The starting design was an 89-residue minibinder aimed at a type II toxin-antitoxin system HicB family antitoxin from a Dehalococcoidia bacterium. It sat with its third and fourth helices against a target helix and a neighbouring strand, while its N-terminus reached the far end of that helix.

The target sequence: MKAYKLQFVMYDPSESTEPDKYMAEIPALPGCRVWGDSPEETMDILQDVAAGIIETHVERGYELPDEVKDALIASEKSNELVVAV

The starting binder: SILKRLEELGIDEEKVREVVREVFGDESPEVLGEAARDVMNLIIAYFYYEGRYAKGIITREQLEQKQFRLISKNATPEQAEVLNRLLFN

In silico complex, binder last:
Amino acid sequence: MKAYKLQFVMYDPSESTEPDKYMAEIPALPGCRVWGDSPEETMDILQDVAAGIIETHVERGYELPDEVKDALIASEKSNELVVAV
Amino acid sequence: SILKRLEELGIDEEKVREVVREVFGDESPEVLGEAARDVMNLIIAYFYYEGRYAKGIITREQLEQKQFRLISKNATPEQAEVLNRLLFN
């Protein structure tokens, strides 16, 4: 399993490109932007769209953007421990 | 896999641009390009959910709910029309 720690931006409906919708995007993944009816729904969709984009890049053998590669948290060979406090 | 499903349905960047042009009409190349990118990402997510269902990570009800939400709440009307033509025709 691989995990990526990516920065995202959430926009309230007043700042969204779609009326009455929250918008979220991941700047490191061009075109990864989504809309939803609540912040929670929008983040859920964002995570899934981002995962799909990353999965297809890996499957095609395309290089991920450097920022995305640098965001990788989990590696099979890593000796780093992430501890939640 | 996502790429396998795209191949089976004949969905690539050229096909998506073709259908986007049909639905969005005479828009600038920049608008059409952005629309094609957004639609392709929605198609990728659609099949990402299918993969999670096939692996037993989500239920059939969750798959249907997530795919419906993607098309009905996230997609604009024009994007949804493109998705319908590519996925269900």
């Amino acid at each position: 399993m691989k995990a990526y720690k990516l920065q995202f931006v959430m926009y309230d409906p007043s700042e969204s490109t779609e009326p009455d919708k929250y918008m979220a995007e991941i700047p490191a993944l061009p075109g990864c932007r989504v809309w939803g009816d609540s912040p929670e729904e929008t983040m859920d969709i964002l995570q899934d769209v981002a995962a799909g984009i990353i999965e297809t890049h890996v499957e095609r053998g395309y290089e991920l953007p450097d920022e995305v590669k640098d965001a990788l948290i989990a590696s099979e060979k890593s000796n780093e421990l992430v501890v939640a406090v | 896999s996502i790429l396998k499903r795209l191949e089976e349905l004949g969905i690539d960047e050229e096909k998506v641009r073709e259908v986007v042009r049909e639905v969005f009409g005479d828009e600038s190349p920049e608008v059409l390009g952005e629309a094609a990118r957004d639609v392709m990402n929605l198609i990728i997510a659609y099949f990402y959910y299918e993969g999670r269902y096939a692996k037993g990570i989500i239920t059939r009800e969750q798959l249907e709910q997530k795919q419906f939400r993607l098309i009905s709440k996230n997609a604009t009307p024009e994007q949804a029309e493109v998705l319908n033509r590519l996925l269900f025709n």

Every structure and binding outcome here was computed, and nothing was measured.

The binder's Ile44, Ala45 and Tyr48 covered the target's Val49, Ala51, Gly52 and Thr56. Beside that patch, the binder's Lys66, Arg69 and Lys73 formed salt bridges with the target's acidic Asp37, Glu41, Asp44 and Asp48. Each trial added mutations to the best design so far, called the parent.

Trial 1 combined A45K and R69A, and the interface was predicted to bind worse. In helix 3, Ala45 had rested against the target's Val49. The lysine instead paired with the target's Asp37 and Glu41 in a different pose, while Ala69 in helix 4 gave up the bridge to the target's Asp44. New salt bridges evidently did not make up for the old fit.

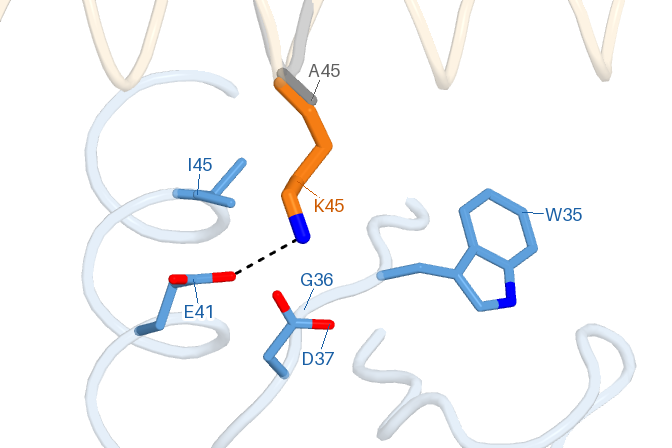
A45K near the target's Asp37, Glu41 and Ile45, with the old binder overlaid on the new pose (old side chain gray, new orange, target blue). Here and below, any dashes link polar atoms that lie close in one sampled model; a bond that most other predictions lack is treated as absent in the text.

In trial 2, the computed outcome for N41A, A45D and Y49F was a large loss, with no reliable placement on the target. These helix 3 mutations removed the groups that had hydrogen-bonded to the target's Gly31 backbone and Asp48, and put a negative charge where alanine had met the target's Val49. Any of them could have been responsible.

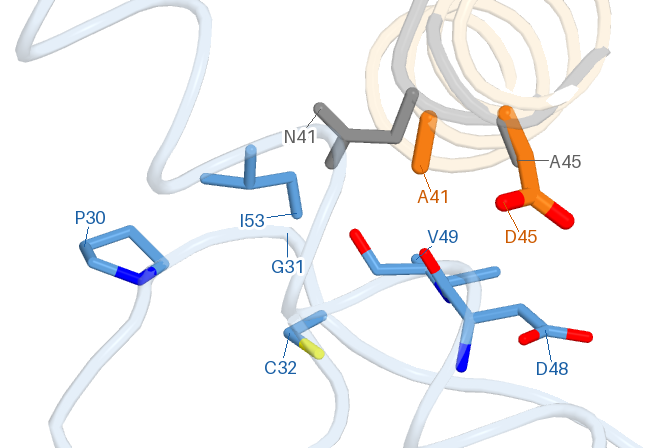
N41A and A45D beside the target's Gly31, Asp48, Val49 and Ile53.

Trial 3's variant, K66E with K73I, fell far below the parent in predicted binding and could not be docked with confidence. Both helix 4 lysines had made salt bridges, Lys66 with the target's Asp48 and Lys73 with its Asp37 and Glu41. Reversing one charge and removing the other probably suited this acidic surface poorly.

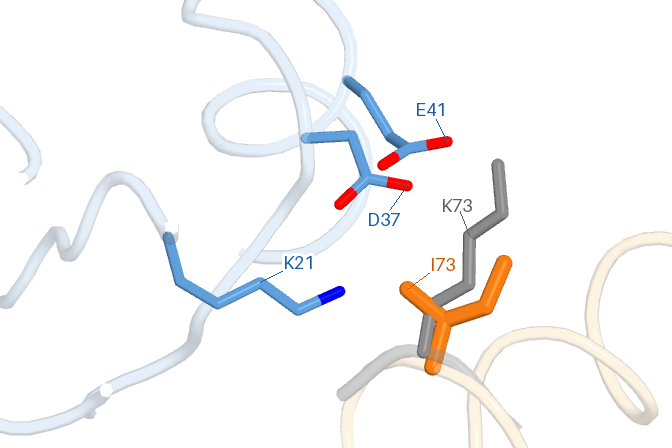
K73I overlaid on the earlier pose, with the target's Lys21, Asp37 and Glu41.

With I2Y, R37D and N74Y, trial 4 was expected to bind far worse, and its pose was uncertain. The binder's Ile2 had lain against the target helix, its Arg37 against the target's Gly31, and its Asn74 had hydrogen-bonded to the backbone of the target's Trp35. Bulky tyrosines may have been hard to accommodate, though no mutation was tested alone.

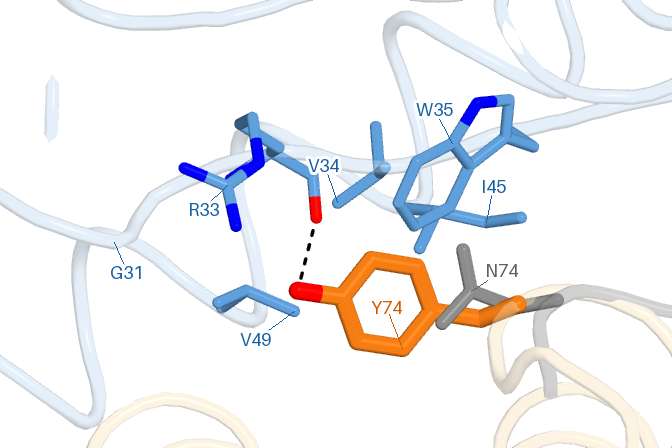
N74Y near the target's Val34, Trp35 and Ile45.

For trial 5's R37Q, A45Y and L70A, the predicted result was a loss. Gln37 still touched the target's Gly31, and Ala70 gave up only a faint contact. Tyr45 reached the target's Asp48 as well as Val49, but the binder's Asn41 and Ile44 lost touch with the target's Ile53 and Thr56, respectively. The ring may have propped helix 3 away from the surface.

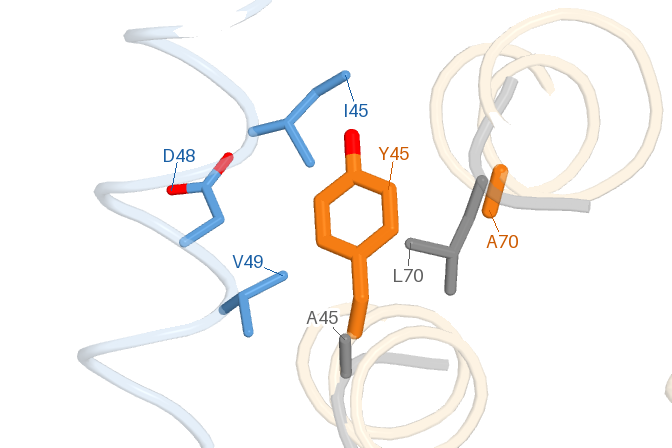
A45Y and L70A beside the target's Ile45, Asp48 and Val49.

Trial 6 paired A45R with Y49W and underperformed the parent in modelled binding. Like the earlier lysine, Arg45 bridged to the target's Asp37 and Glu41 in a different pose, close to the target's like-charged Lys21. Trp49 lay against the target's Glu41, without the tyrosine's hydrogen bond to Asp48. A long, positive side chain at binder position 45 seemed to favor another arrangement.

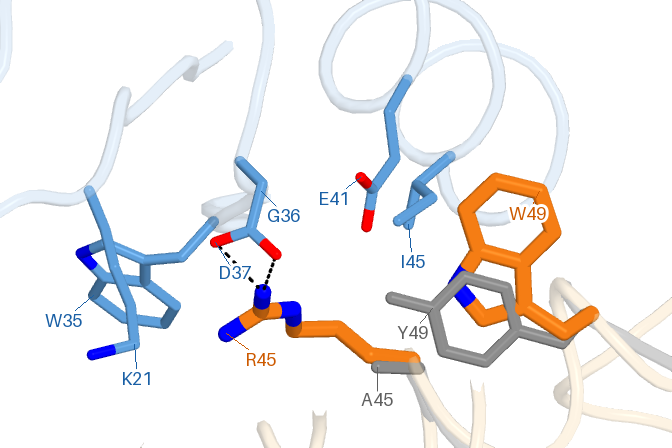
A45R and Y49W near the target's Lys21, Asp37 and Glu41, with the old binder overlaid on the new pose.

Trial 7 introduced K15E, R37V and K55R, and the interface was predicted to bind better. In helix 3, Val37 only grazed the target's Gly31 but removed a positive charge from beside its Arg33, while Arg55 gained a salt bridge to the target's Glu55. Glu15, in helix 2, made no lasting contact. Less repulsion and a new charge pair could explain the gain, which came even as the binder's Lys66 lost its bridge. All three mutations were carried forward.

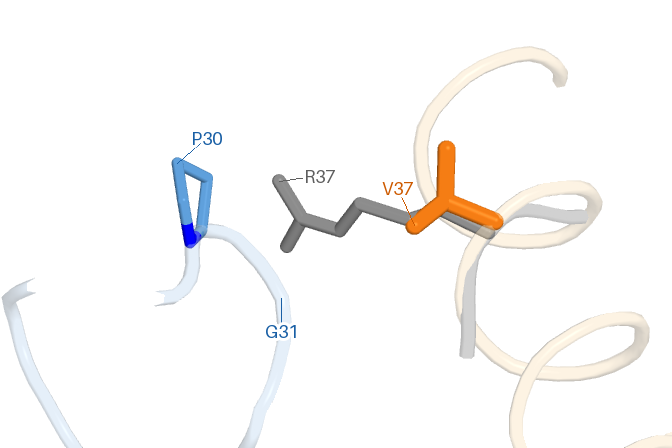
R37V beside the target's Pro30 and Gly31.

In trial 8, the computed outcome for E13K, N41P and Y48R was a heavy loss, leaving no dependable pose. Glu13 had only brushed the target's Arg60, so the helix 3 changes were likelier causes. Proline tends to break helices and could not donate Asn41's hydrogen bond to the target's Gly31, while arginine replaced the ring covering the target's Ala51 and Gly52.

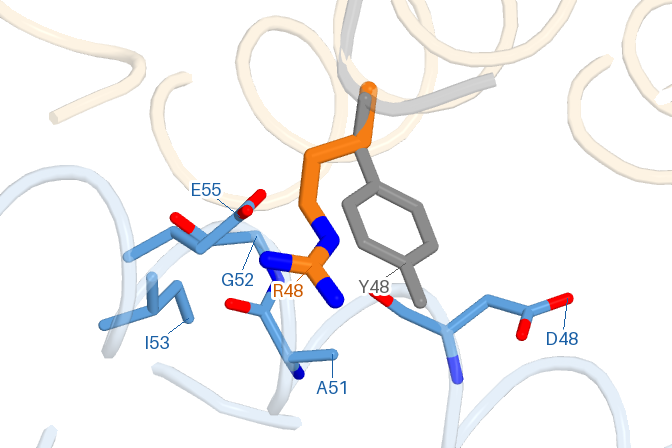
Y48R overlaid on the earlier pose, with the target's Asp48, Ala51 and Gly52.

The V39T, Y48L and K73R variant of trial 9 roughly matched the parent in predicted binding and was not kept. Thr39, like the valine, stayed out of the interface. Leu48 touched only the target's Asp48, uncovering its Ala51 and Gly52. Arg73 preserved the bridges to the target's Asp37 and Glu41 and hydrogen-bonded to its Lys21 backbone. Either both interface swaps were tolerated, or one offset the other.

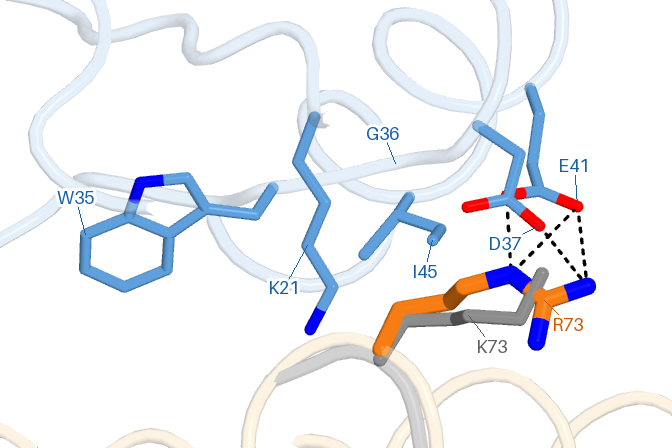
K73R among the target's Lys21, Asp37, Glu41 and Ile45.

With I44S and Y48N in helix 3, trial 10 was expected to bind worse. Both new side chains still touched the target's Gly52, and they gained hydrogen bonds, Ser44 to the target's Thr56 and Asn48 to its Glu55. Those bonds apparently did not repay the loss of broad nonpolar cover, perhaps because water competes well for polar groups.

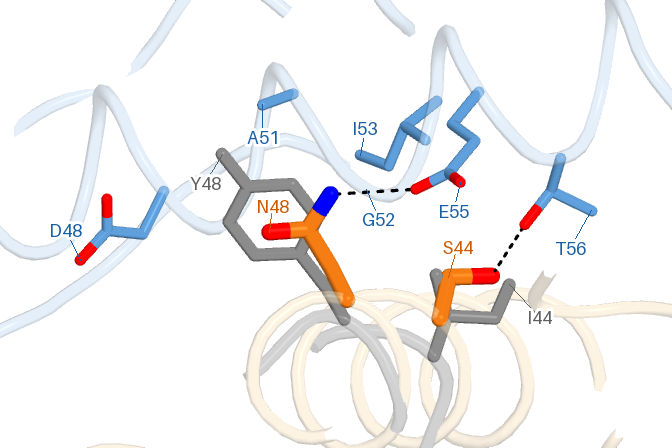
I44S and Y48N facing the target's Gly52, Glu55 and Thr56.

For trial 11's E13M, R55E and N74R, the prediction was a large loss. Met13 made no lasting contact, and reversing the charge at binder position 55 broke the bridge to the target's Glu55. Arg74 traded the hydrogen bond to the target's Trp35 backbone for a bridge to its Glu41. It may also have crowded the binder's Arg69, which lost close contact with the target's Glu41 and Ile45.

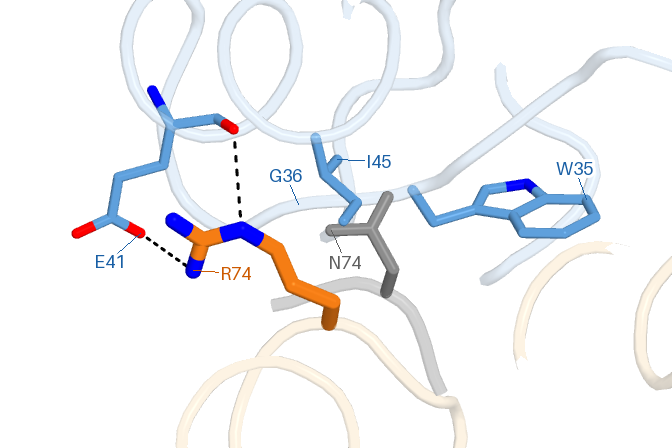
N74R near the target's Trp35, Glu41 and Ile45, with the old binder overlaid on the new pose.

Trial 12, with D38K and Y49L in helix 3, outperformed the parent in modelled binding. Lys38 gave up a salt bridge to the target's Arg33 and lay against its Trp35, where a lysine's long carbon chain can suit an aromatic ring. Leu49 still touched the target's Asp48 without hydrogen-bonding to it, and the binder's Lys66 regained its bridge there, perhaps because leucine left more room. Both mutations were carried forward.

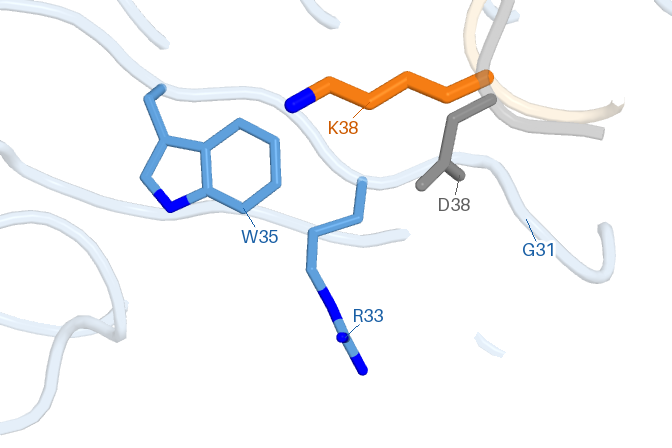
D38K beside the target's Arg33 and Trp35.

In trial 13, L3F, L6K and L49A were predicted to bind no differently, and the parent stayed. Phe3 and Lys6 in helix 1 lost the leucines' contacts around the target's Arg60, and Ala49 no longer reached its Asp48. The pose shifted, however, and new bridges from the binder's Glu7 to the target's Arg60 and from Lys38 to the target's Glu18 may have compensated.

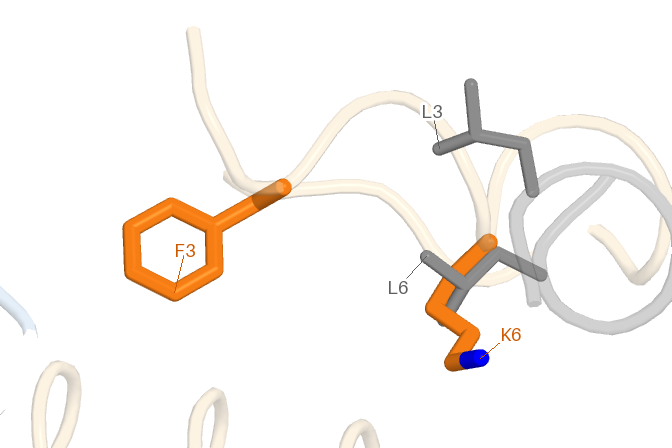
L3F and L6K with the old binder overlaid on the new pose and no target residue near enough to draw.

The computed outcome of trial 14, Y48P with L70M, was a steep loss with no trustworthy pose. Leu70 in helix 4 had only skimmed the target's Ile45 and Val49. Proline was the likelier cause, since it removed the ring over the target's Ala51 and Gly52 and could distort helix 3.

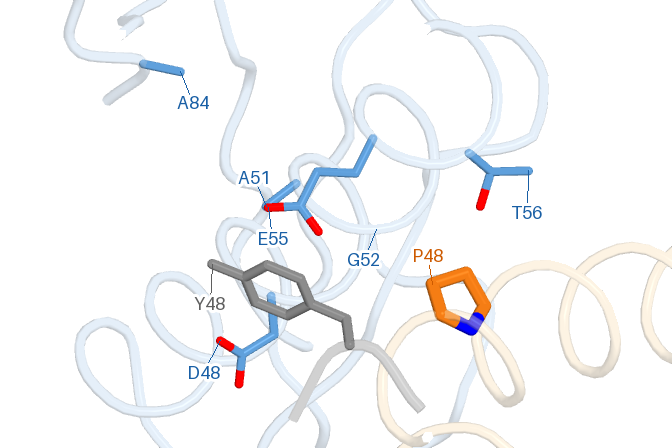
Y48P opposite the target's Asp48, Ala51 and Gly52.

Trial 15's S1E, K38M and L49R variant fell far short of the parent in predicted binding, and its placement was unresolved. Glu1 put a negative charge where serine had hydrogen-bonded to the target's Glu59, and Met38 replaced the lysine against its Trp35. Arg49 might have seemed a natural partner for the target's Asp48, but this combination gave no sign of a benefit.

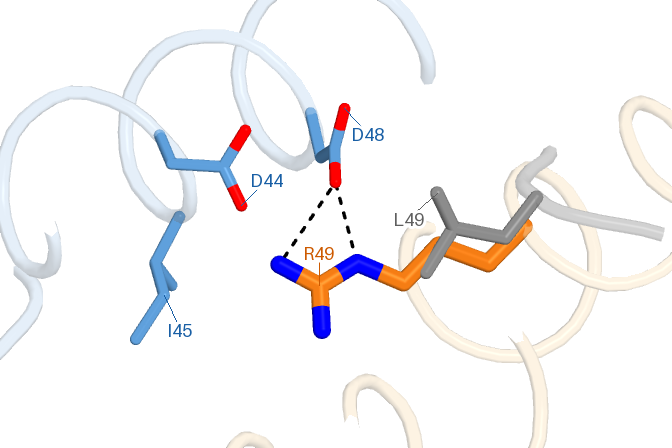
L49R near the target's Asp44, Ile45 and Asp48.

With I2S and L3F in helix 1, trial 16 was expected to bind about as well as the parent, which was retained. Ser2 exchanged isoleucine's contacts with the target's Gly52 and Glu55 for hydrogen bonds to its Glu55 and Thr56. Phe3 this time stayed against the target's Glu59 and Arg60. This edge of the interface appeared to accept either polar or nonpolar contacts.

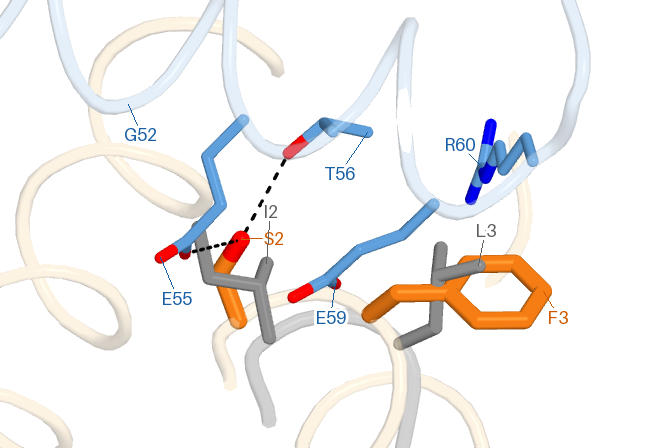
I2S and L3F beside the target's Glu55, Thr56, Glu59 and Arg60.

For F24L and T76S in trial 17, the modelled outcome was a gain. Neither position, in helix 2 and the loop after helix 4 respectively, held a lasting contact with the target in the parent or the variant, so the contacts did not explain the result. Both mutations were carried forward.

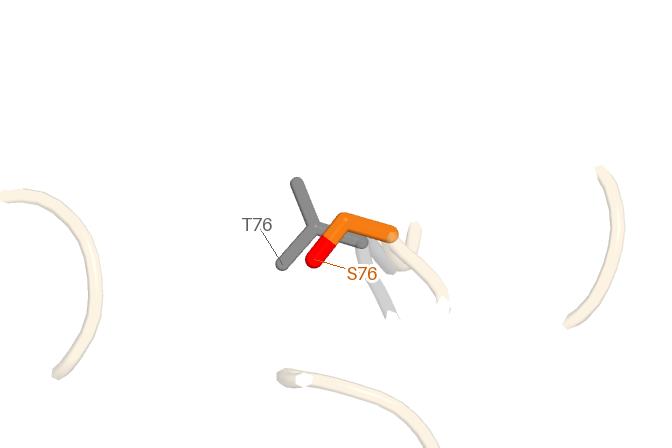
T76S, with no target residue near enough to draw.

Trial 18 joined A45K with L49R and badly underperformed the parent in predicted binding, with no convincing pose. These helix 3 positions, a turn apart, had touched the target's Val49 and Asp48. Long, charged side chains probably fitted poorly there, in keeping with the earlier losses involving each mutation.

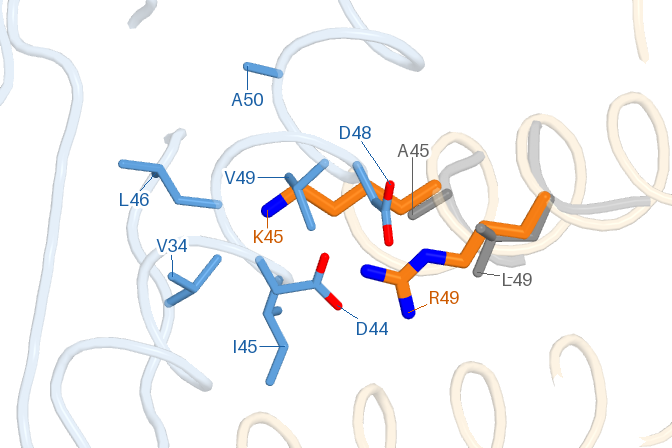
A45K and L49R overlaid on the earlier pose, near the target's Ile45, Asp48 and Val49.

With L49K and K66Q, trial 19 was predicted to bind far worse. Lys49 did bridge to the target's Asp48, but Gln66 lost the bridges to its Asp44 and Asp48, and the pose shifted. The binder's Lys73 and Asn74 also loosened against the target's Asp37 and Val34. A charge on helix 3 seemed a poor substitute for one on helix 4.

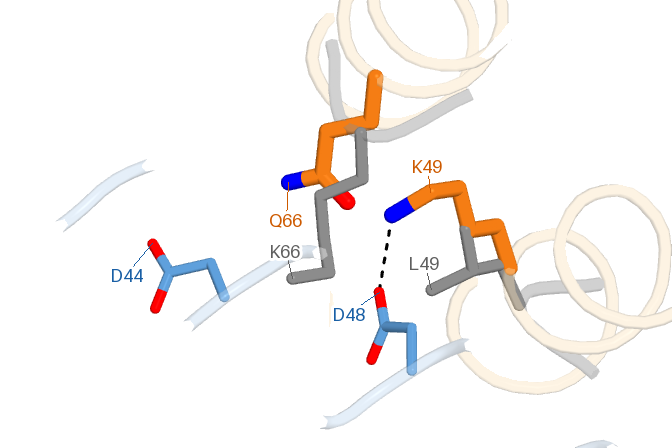
K66Q and L49K beside the target's Asp44 and Asp48.

The best design overall came from trial 17 and carried K15E, F24L, R37V, D38K, Y49L, K55R and T76S. It was predicted to bind far better than the start, with a confidently modelled interface.

Its sequence: SILKRLEELGIDEEEVREVVREVLGDESPEVLGEAAVKVMNLIIAYFYLEGRYARGIITREQLEQKQFRLISKNASPEQAEVLNRLLFN

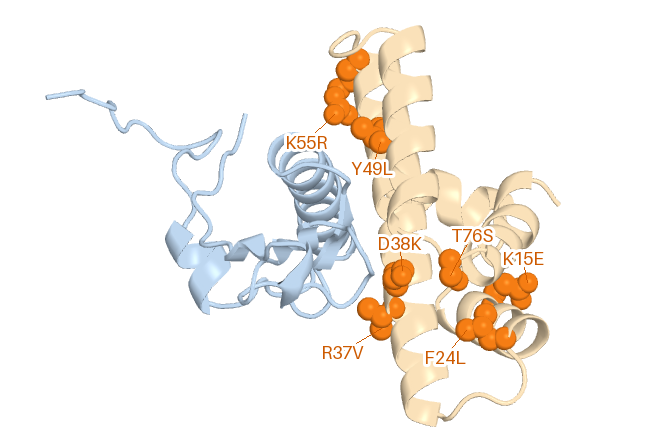
The final complex, with the target pale blue, the binder pale orange and side chains that differ from the start as orange spheres.

Because the mutations came in groups, the lessons for single positions are inferences. The predictions favor a snug, mostly nonpolar helix 3: a small Ala45 against the target's Val49, with Ile44 and Tyr48 covering the area around its Gly52. Leucine was tolerated at binder position 48 and favored at 49. They also favor positive charges on helix 4, with Lys66 facing the target's Asp44 and Asp48, Arg69 facing its Glu41, and lysine or arginine at 73 facing its Asp37 and Glu41.

The binder's Asn41 and Asn74 look worth keeping for their hydrogen bonds to the target's Gly31 and Trp35 backbones. Valine at binder position 37 and lysine at 38 accompanied predicted gains, while positions 2 and 3 were more forgiving. The predictions argue against proline in helix 3, bulk or charge at binder position 45, positive charge at 49, small polar residues at 44 and 48 together, and stripping the positive charges from helix 4. Several variants formed new salt bridges and still lost predicted binding, so a new charge pair seems useful only if the surrounding fit survives.